Interviewer: The target is small ribosomal subunit protein uS15: MALTAEQKKEILGQYGLHDTDTGSPEAQVALLTKRIQDLTEHLKVHKHDHHSRRGLLLLVGRRRRLLKYVAQVDVARYRSLIERLGLRR

The starting minibinder is: GLSPDQRYAMRLEYFLLYFEENPEAVDEADSLYRQLFAVEAALERGEDVEANRARRREILARLEAIMDRASRVIAAEVAAASGGPPPPLNQ

Computed backbone of the complex, before any changes:
Amino acid sequence: MALTAEQKKEILGQYGLHDTDTGSPEAQVALLTKRIQDLTEHLKVHKHDHHSRRGLLLLVGRRRRLLKYVAQVDVARYRSLIERLGLRR
Amino acid sequence: GLSPDQRYAMRLEYFLLYFEENPEAVDEADSLYRQLFAVEAALERGEDVEANRARRREILARLEAIMDRASRVIAAEVAAASGGPPPPLNQ
Repeated sequence: MALTAEQKKEILGQYGLHDTDTGSPEAQVALLTKRIQDLTEHLKVHKHDHHSRRGLLLLVGRRRRLLKYVAQVDVARYRSLIERLGLRR
Repeated sequence: GLSPDQRYAMRLEYFLLYFEENPEAVDEADSLYRQLFAVEAALERGEDVEANRARRREILARLEAIMDRASRVIAAEVAAASGGPPPPLNQ
């Protein structure tokens, strides 16, 4: 599911490294997390939407790779990000 | 027990958790989804209908097997963390 410009701005403001941050791992993980949440809710209603199920799978994979990258380069940033987003390791 | 919708939601959550920990399973499922869509497109065109219906059934069964495996693995992990047997997947 696509995010609105307003949703993107709110998430980037909350989770970015600074006010104009649109490219940091933290910002990208935050945007992916919201998209994953939205698509999960969609699938609870539209259980047989296999295109959305594949989409959810790919978003989860992308987020995992990005989180793994953050963990490799800066464990403190990774731990902070996981806590702020309420994610499991 | 859980309603059918609640059971589906729990299986979806286990699906997400499993794939976060198992990237090779992501590749397996993605390949099956791509095959599924190709078969469904062929069926839409009326191509080899009986064979493609059989292929579709097989691909869907494999996808369900992955979801079942994910559910069993995650349920066992949840039970190990709590010190008890894994929760039933169907209630």

Every structure and every effect on binding here comes from computation, not experiment.

Binder A9, in helix 1, rests against target K44. Good or bad for binding: A9V?

Designer: Neither, by prediction. Valine still touches K44. Binder A29 gains contact with target L57 while binder Y8 loses K44, with no evident net benefit. The starting design remains the current lead.

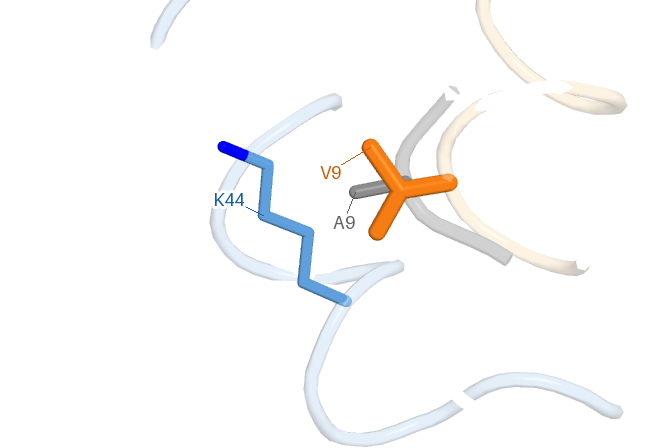
A9V beside target K44, with the old side chain gray, the new one orange and target residues blue. Dashes in these pictures mark polar contacts in a single prediction; a bond that most other predictions lack is treated as absent in the text.

Interviewer: Binder Y33, in helix 2, lies against target H50, R53, R54 and L57. What happens to binding if we go with Y33M?

Designer: It is predicted to weaken, so tyrosine stays. The variant cannot be placed reliably on the target, leaving its contacts unknown. A flexible methionine is probably a poor substitute for a broad ring among histidine and arginine side chains.

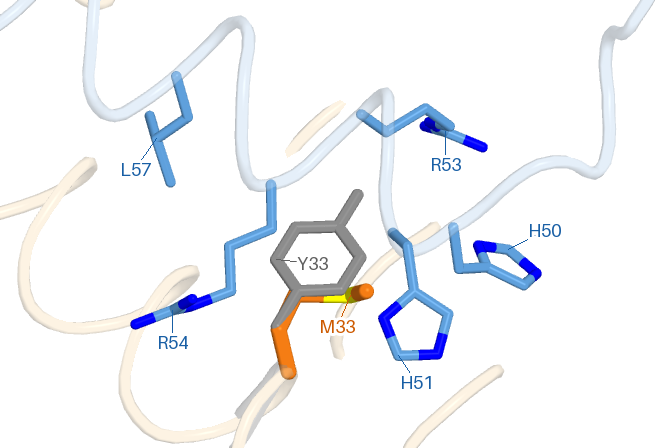
Y33M laid onto the earlier design's pose, with target H50, H51, R53, R54 and L57.

Interviewer: Binder L16, in helix 1, touches target L56. Does L16V improve complementarity at the interface?

Designer: Yes, predicted binding improves, and this becomes the current lead. Valine meets target I36, L56 and V60. Binder L12 also gains target K44, binder F15 gains L56, and binder A29 gains L57. The shorter side chain may let the helix settle closer to this hydrophobic patch.

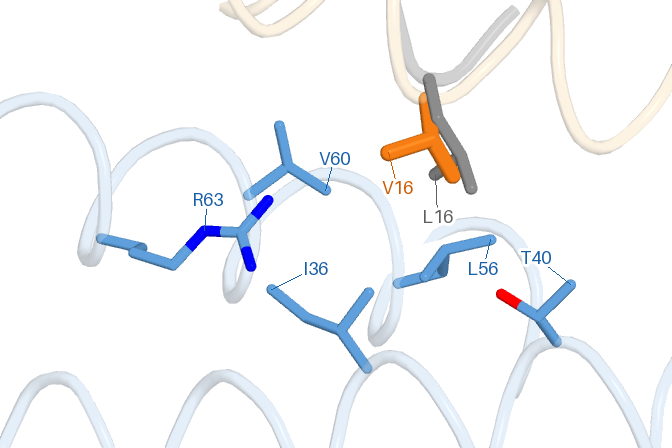
L16V with target I36, T40, L56, V60 and R63.

Interviewer: Next door, binder F15 now touches target L56. Compared with the current lead, does the F15W design bind better?

Designer: Yes, modelled binding improves, and W15 is carried forward. Tryptophan lies against target R53, which also gains a salt bridge with binder E64, while binder A29 loses target L57. The larger ring plausibly supports the arginine in a position where it can pair with the glutamate.

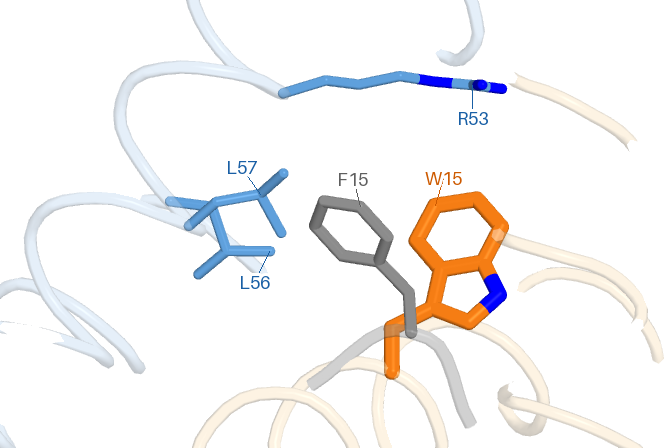
F15W with target R53, L56 and L57.

Interviewer: Binder L60, in helix 3, contacts target H50. Good or bad for binding: L60K?

Designer: Neither good nor bad in the prediction, so leucine stays. Lysine makes no lasting contact with the target. Binder Y33, L36 and F37 also meet H50, which may make this contact dispensable.

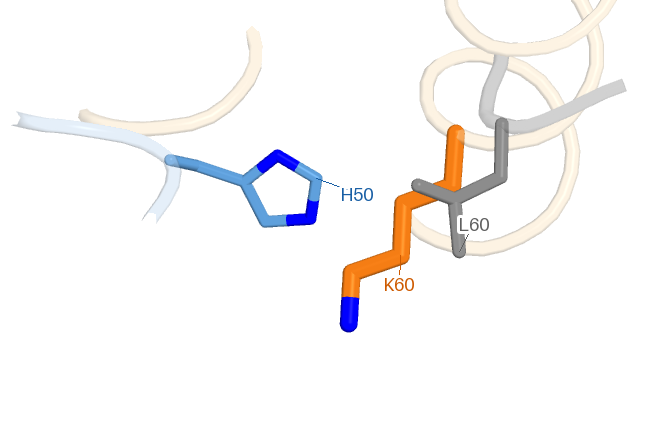
L60K with target H50.

Interviewer: Back to binder Y33 and its target neighbors H50, R53, R54 and L57. What happens with Y33W?

Designer: Predicted binding is roughly unchanged, and the current lead keeps tyrosine. Tryptophan preserves those contacts and adds a hydrogen bond to H50, without apparent gain. Set beside methionine, this suggests that a broad aromatic face is what matters.

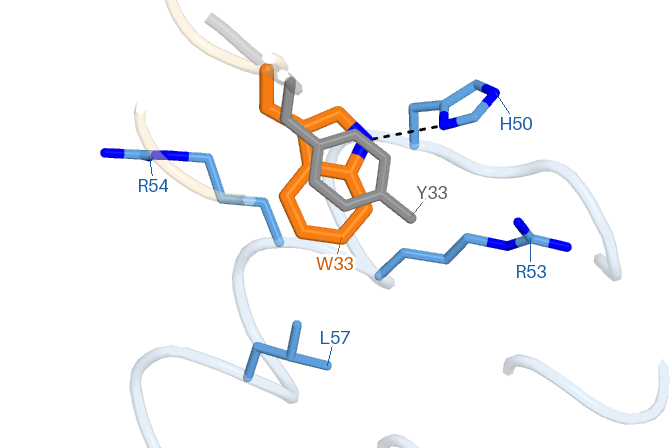
Y33W with target H50, R53, R54 and L57.

Interviewer: Binder D5, early in helix 1, forms a salt bridge with target K47. Does D5G improve the fit?

Designer: No, computed binding is about the same, and the edit is set aside. Glycine gives up the bridge and has no stable target contact. Salt bridges open to water often contribute little, which could be the case here.

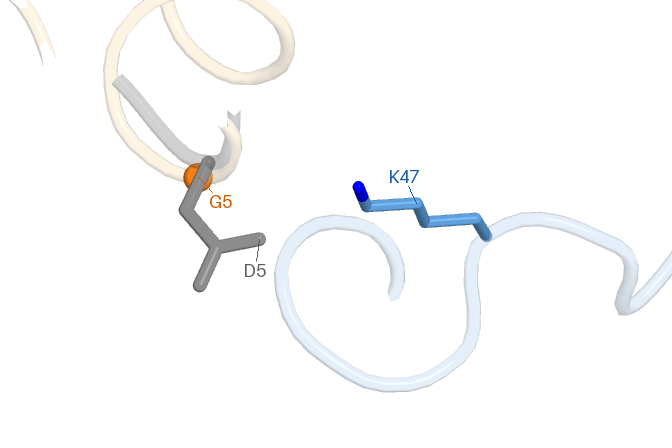
D5G with target K47.

Interviewer: Binder Y8, in helix 1, leans on target K47 and hydrogen bonds to its backbone and to target R53. Does the Y8Q design bind better than the current lead?

Designer: Yes, it is predicted to, so Q8 joins V16 and W15. Glutamine hydrogen bonds to the backbone of target L43 and sits against K44 and K47, although binder Y33 loses target L57. A slim, flexible amide may reach this stretch of backbone more comfortably than a bulky ring.

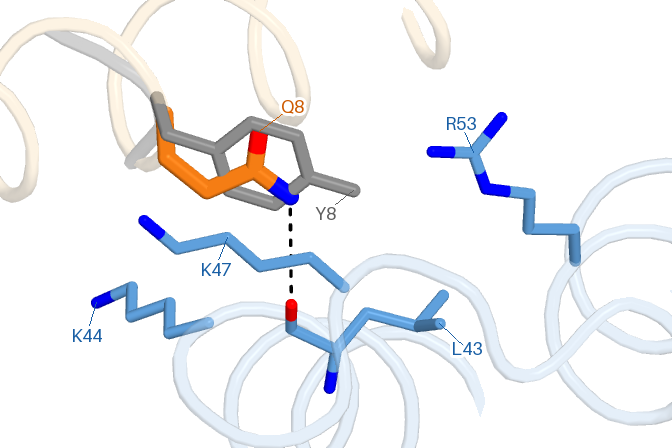
Y8Q with target L43, K44, K47 and R53.

Interviewer: That leaves binder Y33 against target H50, R53 and R54. Good or bad for binding: Y33T?

Designer: Bad, with a large predicted loss, so tyrosine stays. No trustworthy bound arrangement emerges. Threonine is probably too short to span the surface a ring covers, and its branching near the backbone is generally unfavorable in a helix.

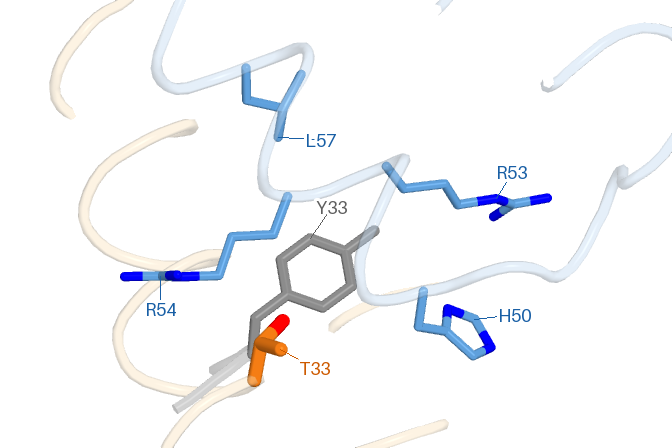
Y33T laid onto the earlier design's pose, with target H50, R53, R54 and L57.

Interviewer: Binder P87 sits in a loop, without persistent target contact. What happens if we go with P87S?

Designer: Nothing really; expected binding stays level, and proline remains. Serine does not engage the target either. Binder V16 loses its contact with target I36, apparently at little cost.

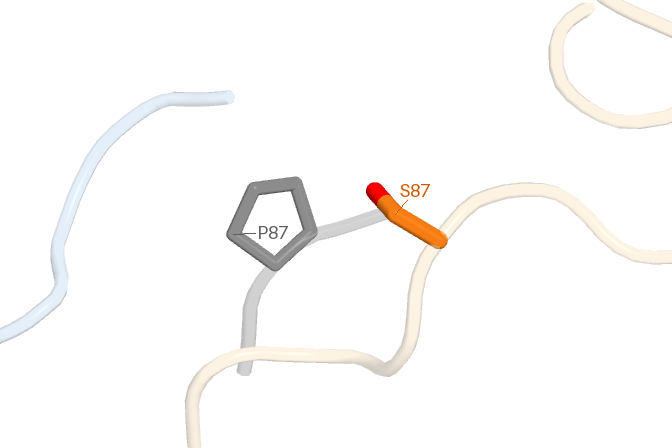
P87S, with the old binder laid onto the new pose and no target residue close enough to draw.

Interviewer: Binder E77, in helix 3, forms a salt bridge with target R89. Does E77I improve complementarity?

Designer: No, modelled binding is essentially unchanged, so glutamate stays. Isoleucine loses the bridge and finds no other partner. R89 ends the target chain and may be too mobile to provide a firm anchor.

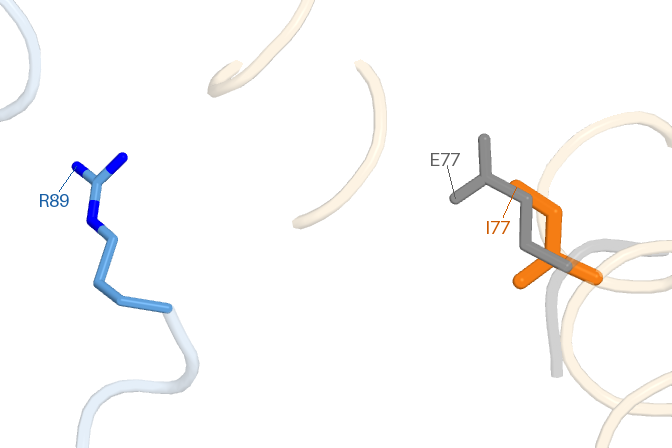
E77I with target R89.

Interviewer: Binder F19, in helix 1, rests on target L57. Against the current lead, has binding improved in the F19Q design?

Designer: No, predicted binding has declined, and phenylalanine stays. Glutamine touches target L57 and V60, and the surrounding contacts shift. Binder W15 leaves target R53 for L57, which binder A29 and Y33 also reach. Binder M67 loses L57, and binder D30 loses target L58. A polar amide probably suits this hydrophobic patch poorly, and the W15 shift may add to the cost.

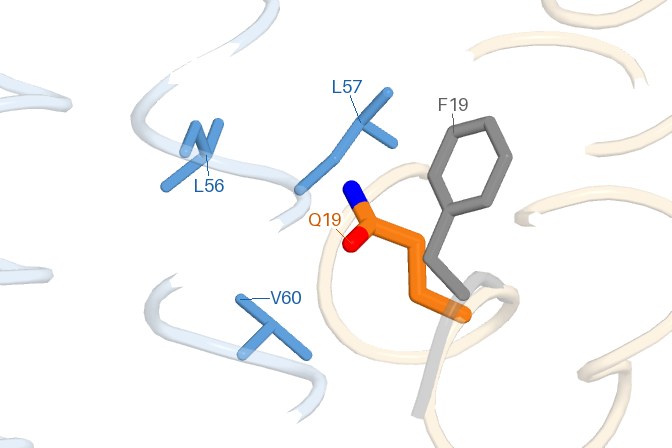
F19Q with target L56, L57 and V60.

Interviewer: Binder L17, in helix 1, touches target R89. Good or bad for binding: L17M?

Designer: Neither, as computed, so leucine remains. Methionine has no consistent target contact, and binder M67 loses target L57. Neither lost contact seems essential.

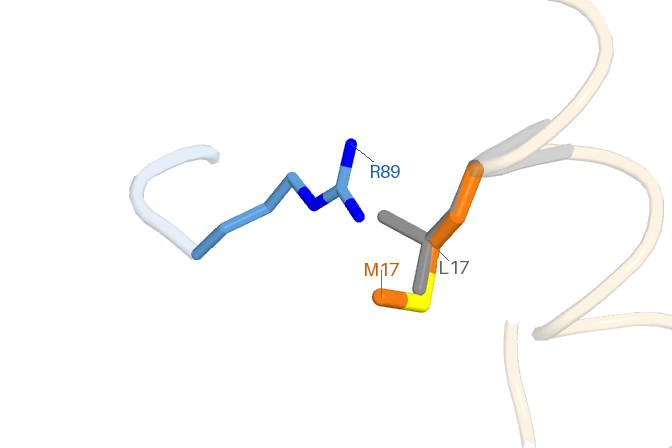
L17M with target R89.

Interviewer: Binder E21, also in helix 1, lies against target R89 too. What happens to binding with E21N?

Designer: It is predicted to stay about the same, and the current lead stands. Asparagine lets go of R89, and binder V16 loses target I36. This again suggests that individual contacts with the target's tail matter little.

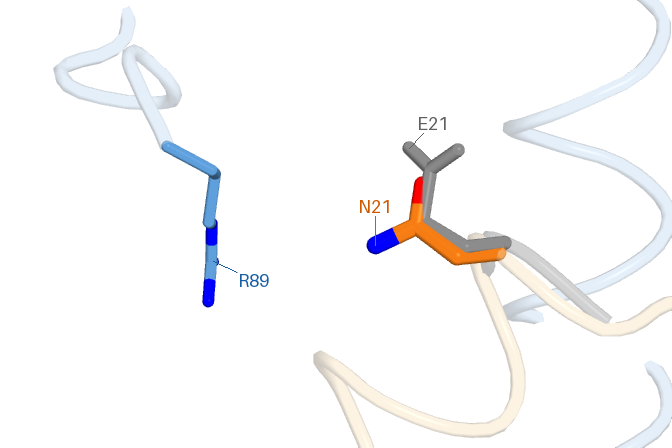
E21N with target R89.

Interviewer: The binder's own L89, in its terminal loop, has no regular partner on the target. Does L89Y improve complementarity?

Designer: No, predicted binding is much the same, and leucine stays. Tyrosine finds no partner either, presumably because it lies too far from the target.

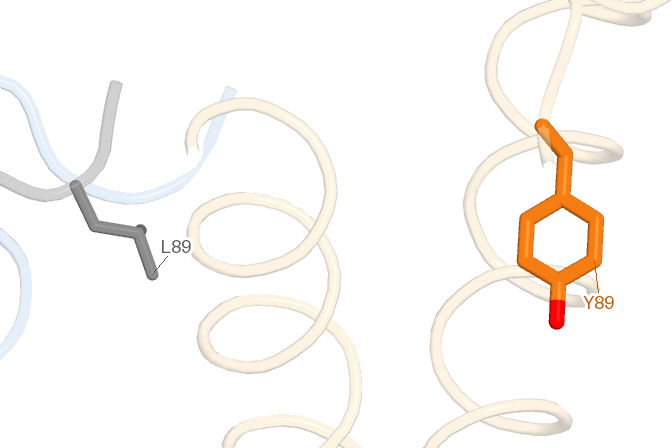
L89Y, with the old binder laid onto the new pose and no target residue near enough to show.

Interviewer: Binder W15 lies against target R53. Compared with the current lead, does the W15F design bind better?

Designer: No, computed binding declines, so tryptophan stays. Phenylalanine touches target L56 and L57 instead. Binder A29 and Y33 gain L57, binder M67 loses it, and the salt bridge from binder E64 to target R53 disappears. That bridge comes and goes with this swap, supporting the idea that tryptophan helps organize the contacts around R53.

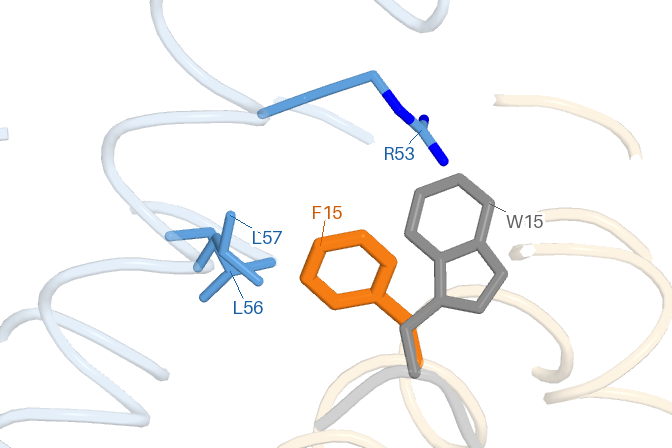
W15F with target R53, L56 and L57.

Interviewer: Which design is best overall?

Designer: The one carrying Y8Q, F15W and L16V. It is predicted to bind far better than the start, and its interface is modelled with confidence. Its sequence is: GLSPDQRQAMRLEYWVLYFEENPEAVDEADSLYRQLFAVEAALERGEDVEANRARRREILARLEAIMDRASRVIAAEVAAASGGPPPPLNQ

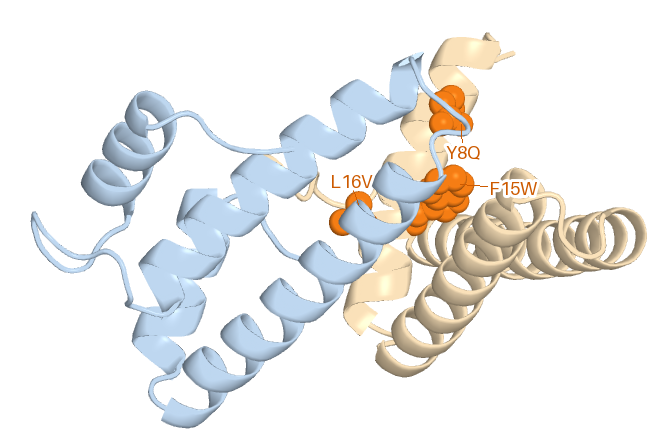
The whole final complex, with the target pale blue, the binder pale orange and the side chains changed by Y8Q, F15W and L16V as orange spheres.

Interviewer: What does this target want from a binder?

Designer: The predictions favor an interface carried by binder positions 8, 15, 16, 19 and 33. Position 33 calls for a large aromatic, tyrosine or tryptophan, against target H50, R53 and R54. Position 15 does better with tryptophan than phenylalanine, lying on target R53 while binder E64 supplies the opposite charge.

On the target's hydrophobic patch, they favor a compact valine at binder position 16, against target L56 and V60, and phenylalanine at 19, against target L57. At binder position 8, they prefer a glutamine that reaches the backbone of target L43.

They argue against methionine and especially threonine at 33, and against a polar glutamine at 19. Single edits at binder positions 5, 9 and 60, opposite target R89, or in the binder's terminal loop leave predicted binding about level, so the nonpolar patch and the aromatic contacts around target R53 deserve attention first.